Our starting design is an antibody Fv modelled against the strands and adjoining loops of a domain of human RNA-binding protein 12 (RBM12).

Here is the target: FCVYLKGLPFEAENKHVIDFFKKLDIVEDSIYIAYGPNGKATGEGFVEFRNEADYKAALCRHKQYMGNRFIQVHPITK

And here is the starting design: VH: QVQLVQSGAEVKKPGASVKVSCKASGYTFTSYHMNWVRQAPRQGLEWMGMIQPSEDETIYAQKFKDRVTMTRDTSTSTVYMELSSLRSEDTAVYYCARSGEDTGDFYFDYWGQGTLVTVSS VL: DIVMTQTPLSLSVTPGQPASISCRSSESLLYTNGETMFYWYLHKPGQPPQLLIYLGSNRASGVPDRFSGSGSGTDFTLKISRVEAEDVGVYYCMQSIELPYTFGGGTKVEIK

Backbone model:
Amino acid sequence: FCVYLKGLPFEAENKHVIDFFKKLDIVEDSIYIAYGPNGKATGEGFVEFRNEADYKAALCRHKQYMGNRFIQVHPITK
Amino acid sequence: QVQLVQSGAEVKKPGASVKVSCKASGYTFTSYHMNWVRQAPRQGLEWMGMIQPSEDETIYAQKFKDRVTMTRDTSTSTVYMELSSLRSEDTAVYYCARSGEDTGDFYFDYWGQGTLVTVSS
Amino acid sequence: DIVMTQTPLSLSVTPGQPASISCRSSESLLYTNGETMFYWYLHKPGQPPQLLIYLGSNRASGVPDRFSGSGSGTDFTLKISRVEAEDVGVYYCMQSIELPYTFGGGTKVEIK
Repeated sequence: FCVYLKGLPFEAENKHVIDFFKKLDIVEDSIYIAYGPNGKATGEGFVEFRNEADYKAALCRHKQYMGNRFIQVHPITK
Repeated sequence: QVQLVQSGAEVKKPGASVKVSCKASGYTFTSYHMNWVRQAPRQGLEWMGMIQPSEDETIYAQKFKDRVTMTRDTSTSTVYMELSSLRSEDTAVYYCARSGEDTGDFYFDYWGQGTLVTVSS
Repeated sequence: DIVMTQTPLSLSVTPGQPASISCRSSESLLYTNGETMFYWYLHKPGQPPQLLIYLGSNRASGVPDRFSGSGSGTDFTLKISRVEAEDVGVYYCMQSIELPYTFGGGTKVEIK
């Protein structure tokens, strides 16, 4: 049960992803934040959820704010 | 058909509070954010914050965070903005404005008529 | 906060003539999905503000095609191909890429 994250703030860390999905049962060691070839964050990432109910609730957080920027939460099939 | 109707003008003294209402009609109230934007005399538009009525979730501009409270009543499709510890610089027209939840739809498509709040001794 | 700088501050236009308003942001308004988080509003005398252009270049419902928005990144332009009396008011740009949402200082358009 994985979601794909877009629009992450450049300074986003695992702790910000954990807080964004507070109250949901996330697989914390699955958190991935992507970096480009220049070493700068691309604004992409993904995270797993331990059950389907929390995965569906995570998708409902689409376009909610992490800090002062909204982020996108999309289903992933991989 | 979408309509946002605000409460009437208010005159307040410094240090008081004001609560402005915005009654929505013509759409599904809980499916859209409601924003508050103000305009002081001879100044531009200033965003104060927003509320998502279905989740009772609020986000306030940092400038107002300690003085503003936004609430809603889903049974009357009404949002409220309360600003406390009023100062003369809070004299402004206050607007409610609806925004959508679609990707990239953080724009204000319908606005209330405005509520003049005057803060004077 | 993202600063939005509009020019000119005011514009006096002969009816039927074109008008052009510029807005510059202190940071890029291009979001990671390719959308531009930029908008134009018109505040006519005696009316609430109204949406003209959303996501950089799209006209809102009911807005005449004499209005066009263009630009990308940090530089944006609103053009009115032929100004009419009903176009009088103050035009504001806005960004939504970062909280707080911020507006330009406004451009007053009036008829000569």

Numbering runs sequentially along each chain. Antibody residues carry a VH or VL label, and unlabelled ones are the target's. Every structure and effect here comes from computer prediction, not measurement.

VH Met50, VH Ile59, VH Phe106, VL Leu99 and VL Tyr101 gather around Tyr65. VH Phe106 also meets Phe70, as do VL Tyr31 and VL Met37, while VL Glu27 and VL Glu98 form salt bridges with Arg69. We compare each mutant with its parent, the best design so far.

We begin with VH F106Y plus VL L99I. The phenylalanine rests against Lys63, Tyr65 and Phe70; the leucine touches Tyr65 and Asn68 and shares a backbone hydrogen bond with the latter. The model says the pair probably weakens the interface. The tyrosine hydrogen-bonds to Lys63 but leaves Tyr65, while isoleucine keeps leucine's contacts. We cannot assign the effect to either change.

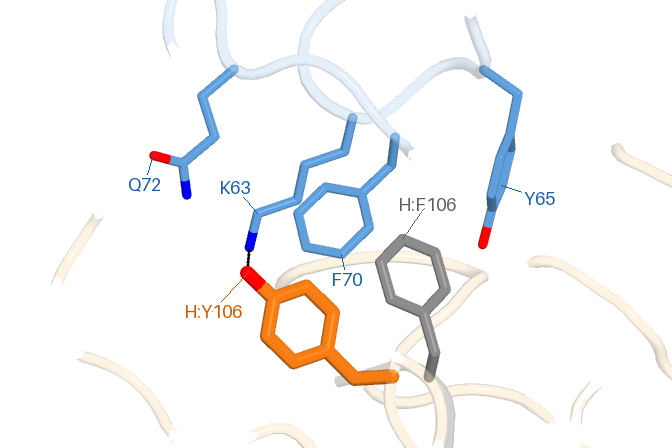
VH F106Y beside Lys63, Tyr65 and Phe70, with the old side chain gray, the new one orange and target residues blue. Dashes in these pictures mark polar contacts in a single prediction; only those that persist from model to model count as bonds in the text.

Next, VH T103W replaces a threonine that grazes His62 and Lys63, and VL L99Y replaces that same leucine. Predicted affinity falls sharply. The model cannot place this mutant reliably, so contacts offer no explanation.

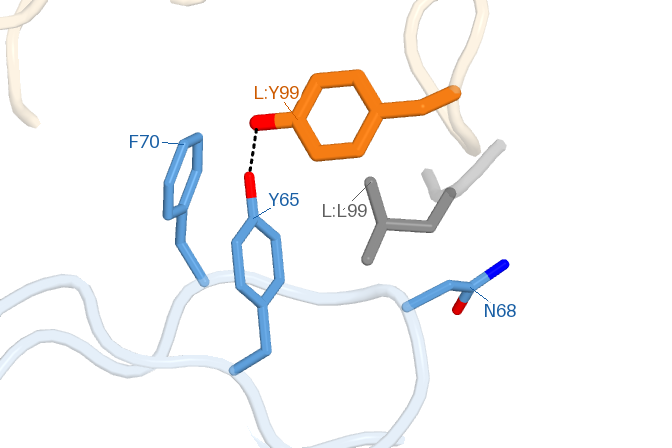
VL L99Y with Tyr65, Asn68 and Phe70.

VH F106I removes the ring lying against Lys63, Tyr65 and Phe70. Set against the parent, this mutant is predicted to be a far weaker binder. Its placement is uncertain, but a small branched side chain plausibly cannot span both target rings.

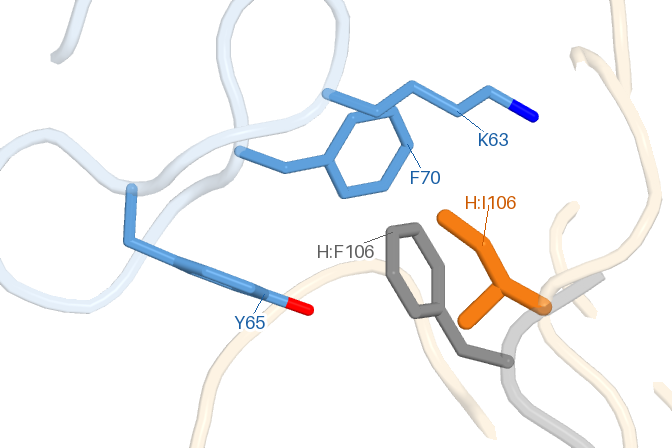
VH F106I with Lys63, Tyr65 and Phe70.

Now we pair VH F106Y with VH E101W, replacing a glutamate that has no consistent target contact. This mutant is expected to bind more tightly, and becomes the parent. The tryptophan lies against Gln64 and makes a backbone hydrogen bond with it. The tyrosine keeps phenylalanine's packing and hydrogen-bonds to the Lys63 backbone. Either could help, and neither is tested alone.

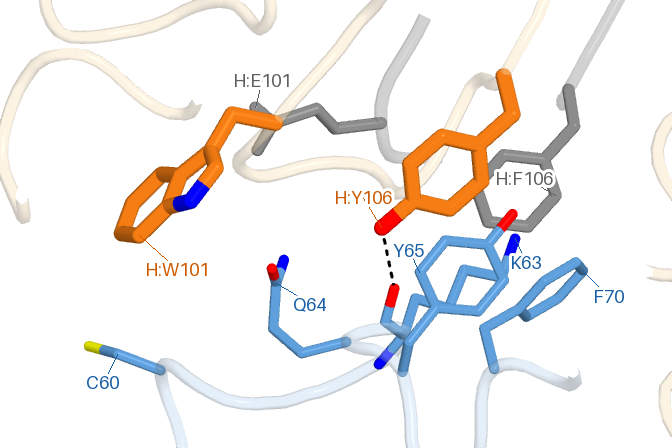
VH F106Y and VH E101W with Lys63, Gln64, Tyr65 and Phe70.

VL L99M puts a flexible, unbranched side chain where leucine meets Tyr65 and Asn68. Its modelled binding badly underperforms the parent's. No dependable structure emerges, though the result suggests that being hydrophobic is not enough here.

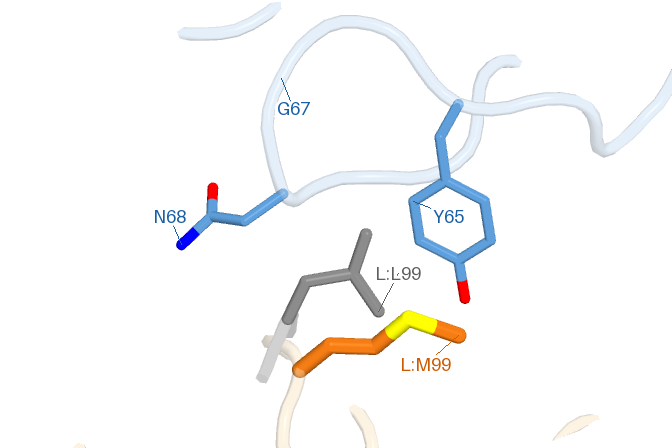
VL L99M with Tyr65, Gly67 and Asn68.

VL Y31P replaces a tyrosine that touches Phe70 and Gln72 and hydrogen-bonds to the Phe70 backbone. Computed binding strength shrinks greatly. We have no trustworthy pose, but proline offers neither an aromatic ring nor a hydroxyl, and may distort the loop.

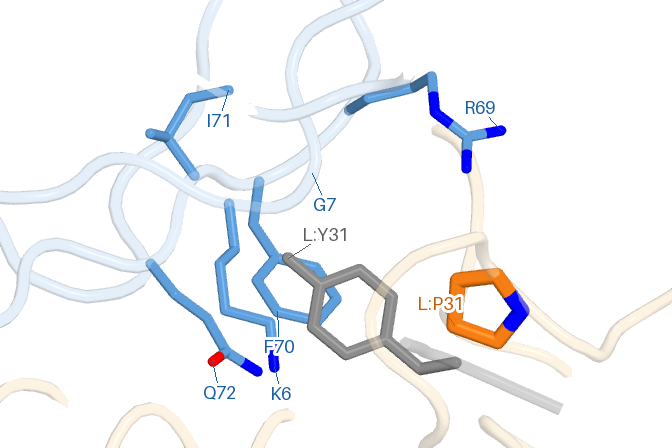
VL Y31P with Gly7, Phe70 and Gln72.

Consider VL M37Y, where methionine leans on Phe70. The model says this change strengthens the interface, so we carry it forward. Tyrosine keeps the Phe70 contact and hydrogen-bonds to Lys63. That combination apparently outweighs the lost salt bridges from VL Glu35 to Lys63 and from VH Glu57 to Lys22.

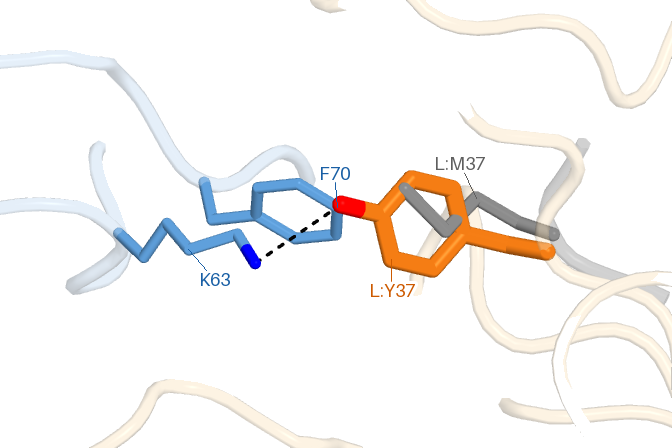
VL M37Y with Lys63 and Phe70.

VH E57W modifies a glutamate that now only brushes Lys22. Predicted affinity falls. Tryptophan does settle against that lysine, but a negative charge may suit the neighbourhood better.

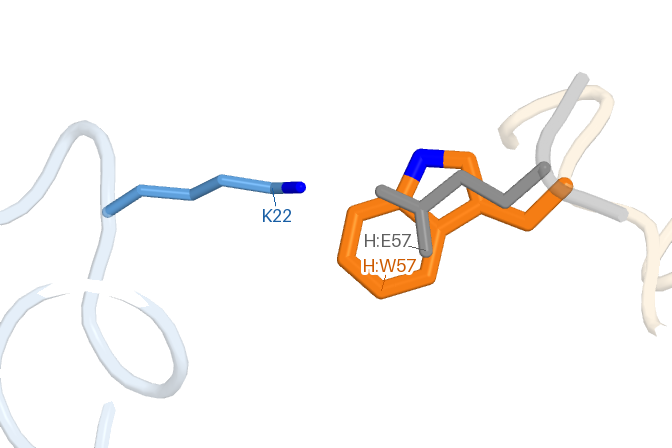
VH E57W with Lys22.

VL N33F replaces an asparagine in faint contact with Lys63 and Gln72. Against the parent, this mutant is a weaker binder in the model. The phenylalanine meets Glu44 and makes a backbone hydrogen bond with Lys6. However, hydrogen bonds from VL Thr32 to Gln72 and from VL Tyr37 to Lys63 disappear, suggesting that its bulk shifts the fit.

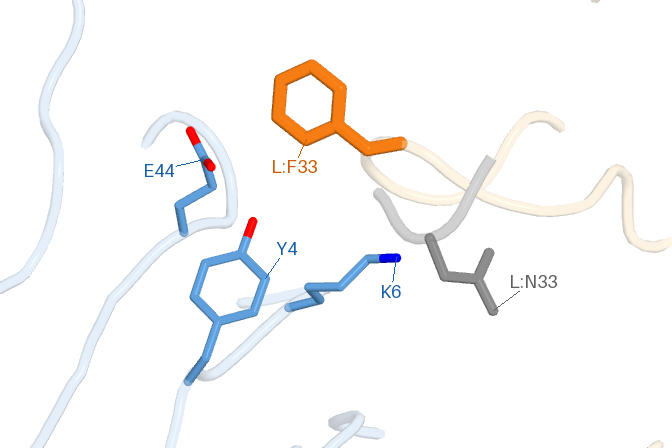
VL N33F with Tyr4, Lys6 and Glu44, the parent overlaid on the new pose.

VL N33E gives that lightly engaged position a longer, acidic side chain. This mutant is expected to bind less tightly than the parent. Glutamate forms a salt bridge with Lys6 and touches Gln72, but VL Thr32 loses its hydrogen bonds to both, which may be the greater cost.

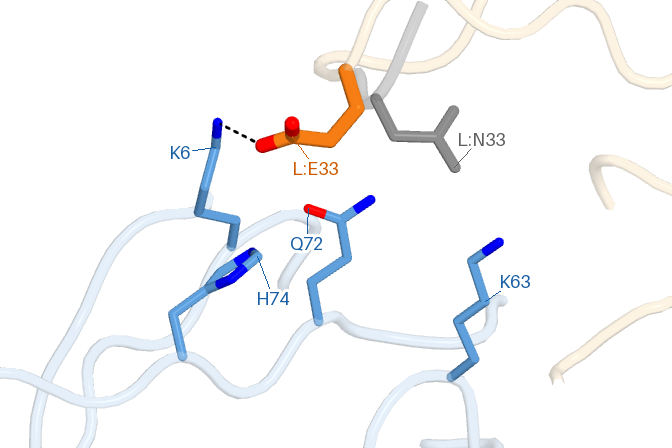
VL N33E with Lys6, Lys63 and Gln72.

VL N33D swaps the same asparagine for an acid of matching size. Its predicted binding outperforms the parent's, and we keep it. Aspartate still only skims Lys63 and Gln72, so contacts do not explain the gain. Perhaps it attracts nearby lysines without disturbing its neighbours.

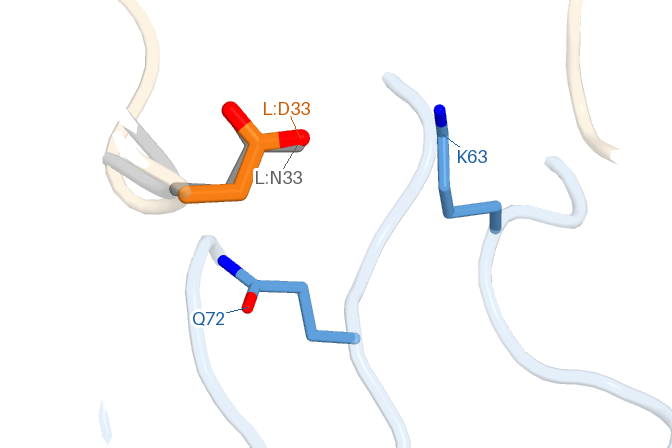
VL N33D with Lys63 and Gln72.

VL D33H exchanges that aspartate, just within reach of Lys63 and Gln72, for a ring. Computed binding strength shrinks steeply. Histidine gains a backbone hydrogen bond with Lys6, but VH Trp101 and VH Gly104 lose their hydrogen bonds to Gln64 and Lys63, respectively. A larger residue again seems to unsettle contacts elsewhere.

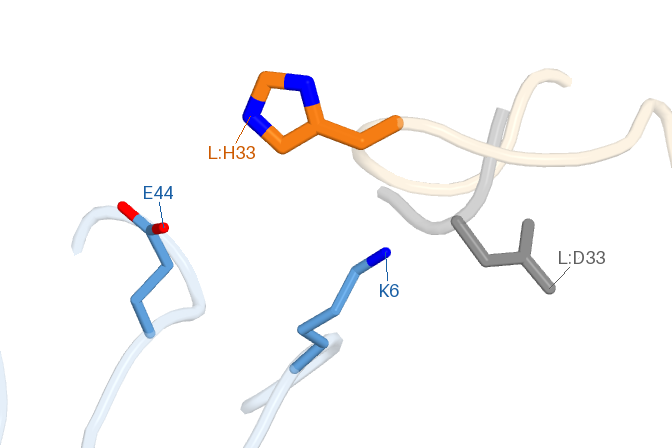
VL D33H with Lys6 and Glu44, the parent overlaid on the new pose.

VL Y31W enlarges the residue that touches Gly7, Phe70 and Gln72. The model says this weakens the interface. Tryptophan contacts Lys63, Phe70, Ile71 and Gln72, but the hydrogen bond to the Phe70 backbone goes, as does the one from VL Thr32 to Lys6. The larger ring apparently cannot compensate.

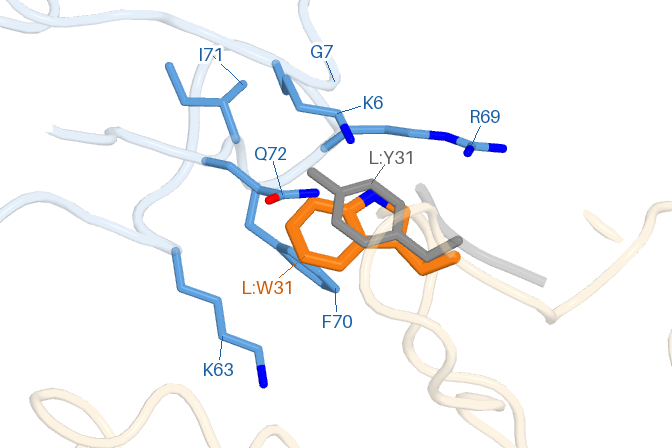
VL Y31W with Lys63, Phe70, Ile71 and Gln72.

VL L99N places a polar amide where leucine sits against Tyr65 and Asn68. Predicted affinity falls a long way. Asparagine keeps the local contacts, yet VH Trp101 and VH Gly104 lose their hydrogen bonds to the target. Leucine's shape and hydrophobicity may help seat the whole antibody.

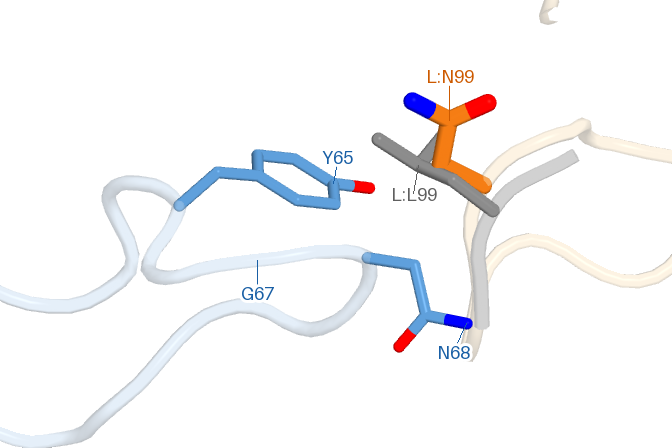
VL L99N with Tyr65, Gly67 and Asn68.

The best design in this series carries VH E101W, VH F106Y, VL M37Y and VL N33D. It is predicted to bind far better than the start, with moderate confidence in the modelled interface.

Here is its sequence: VH: QVQLVQSGAEVKKPGASVKVSCKASGYTFTSYHMNWVRQAPRQGLEWMGMIQPSEDETIYAQKFKDRVTMTRDTSTSTVYMELSSLRSEDTAVYYCARSGWDTGDYYFDYWGQGTLVTVSS VL: DIVMTQTPLSLSVTPGQPASISCRSSESLLYTDGETYFYWYLHKPGQPPQLLIYLGSNRASGVPDRFSGSGSGTDFTLKISRVEAEDVGVYYCMQSIELPYTFGGGTKVEIK

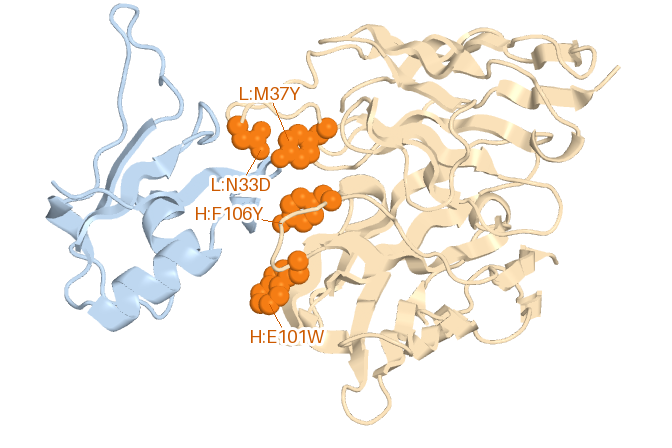
The whole final complex, with the target pale blue, the antibody pale orange and side chains that differ from the start as orange spheres.

So what does this target want? The predictions favor surrounding Tyr65 and Phe70 with hydrophobic and aromatic side chains: leucine at VL 99, and tyrosines that both pack and hydrogen-bond at VL 31, VL 37 and VH 106. That last tyrosine is favored in company with tryptophan at VH 101, which engages Gln64. VH Met50, VH Ile59 and VL Tyr101 on Tyr65, and VL Glu98 on Arg69, also carry the interface, though no mutant tests them. At VL 33, the preference is for a short acid.

The predictions argue against replacing VL Leu99 or VL Tyr31, removing the ring at VH 106, or adding bulk at VL 33 or VH 57. They also favor preserving the existing hydrogen bonds, since several mutants gain a contact locally, lose bonds elsewhere and rank lower.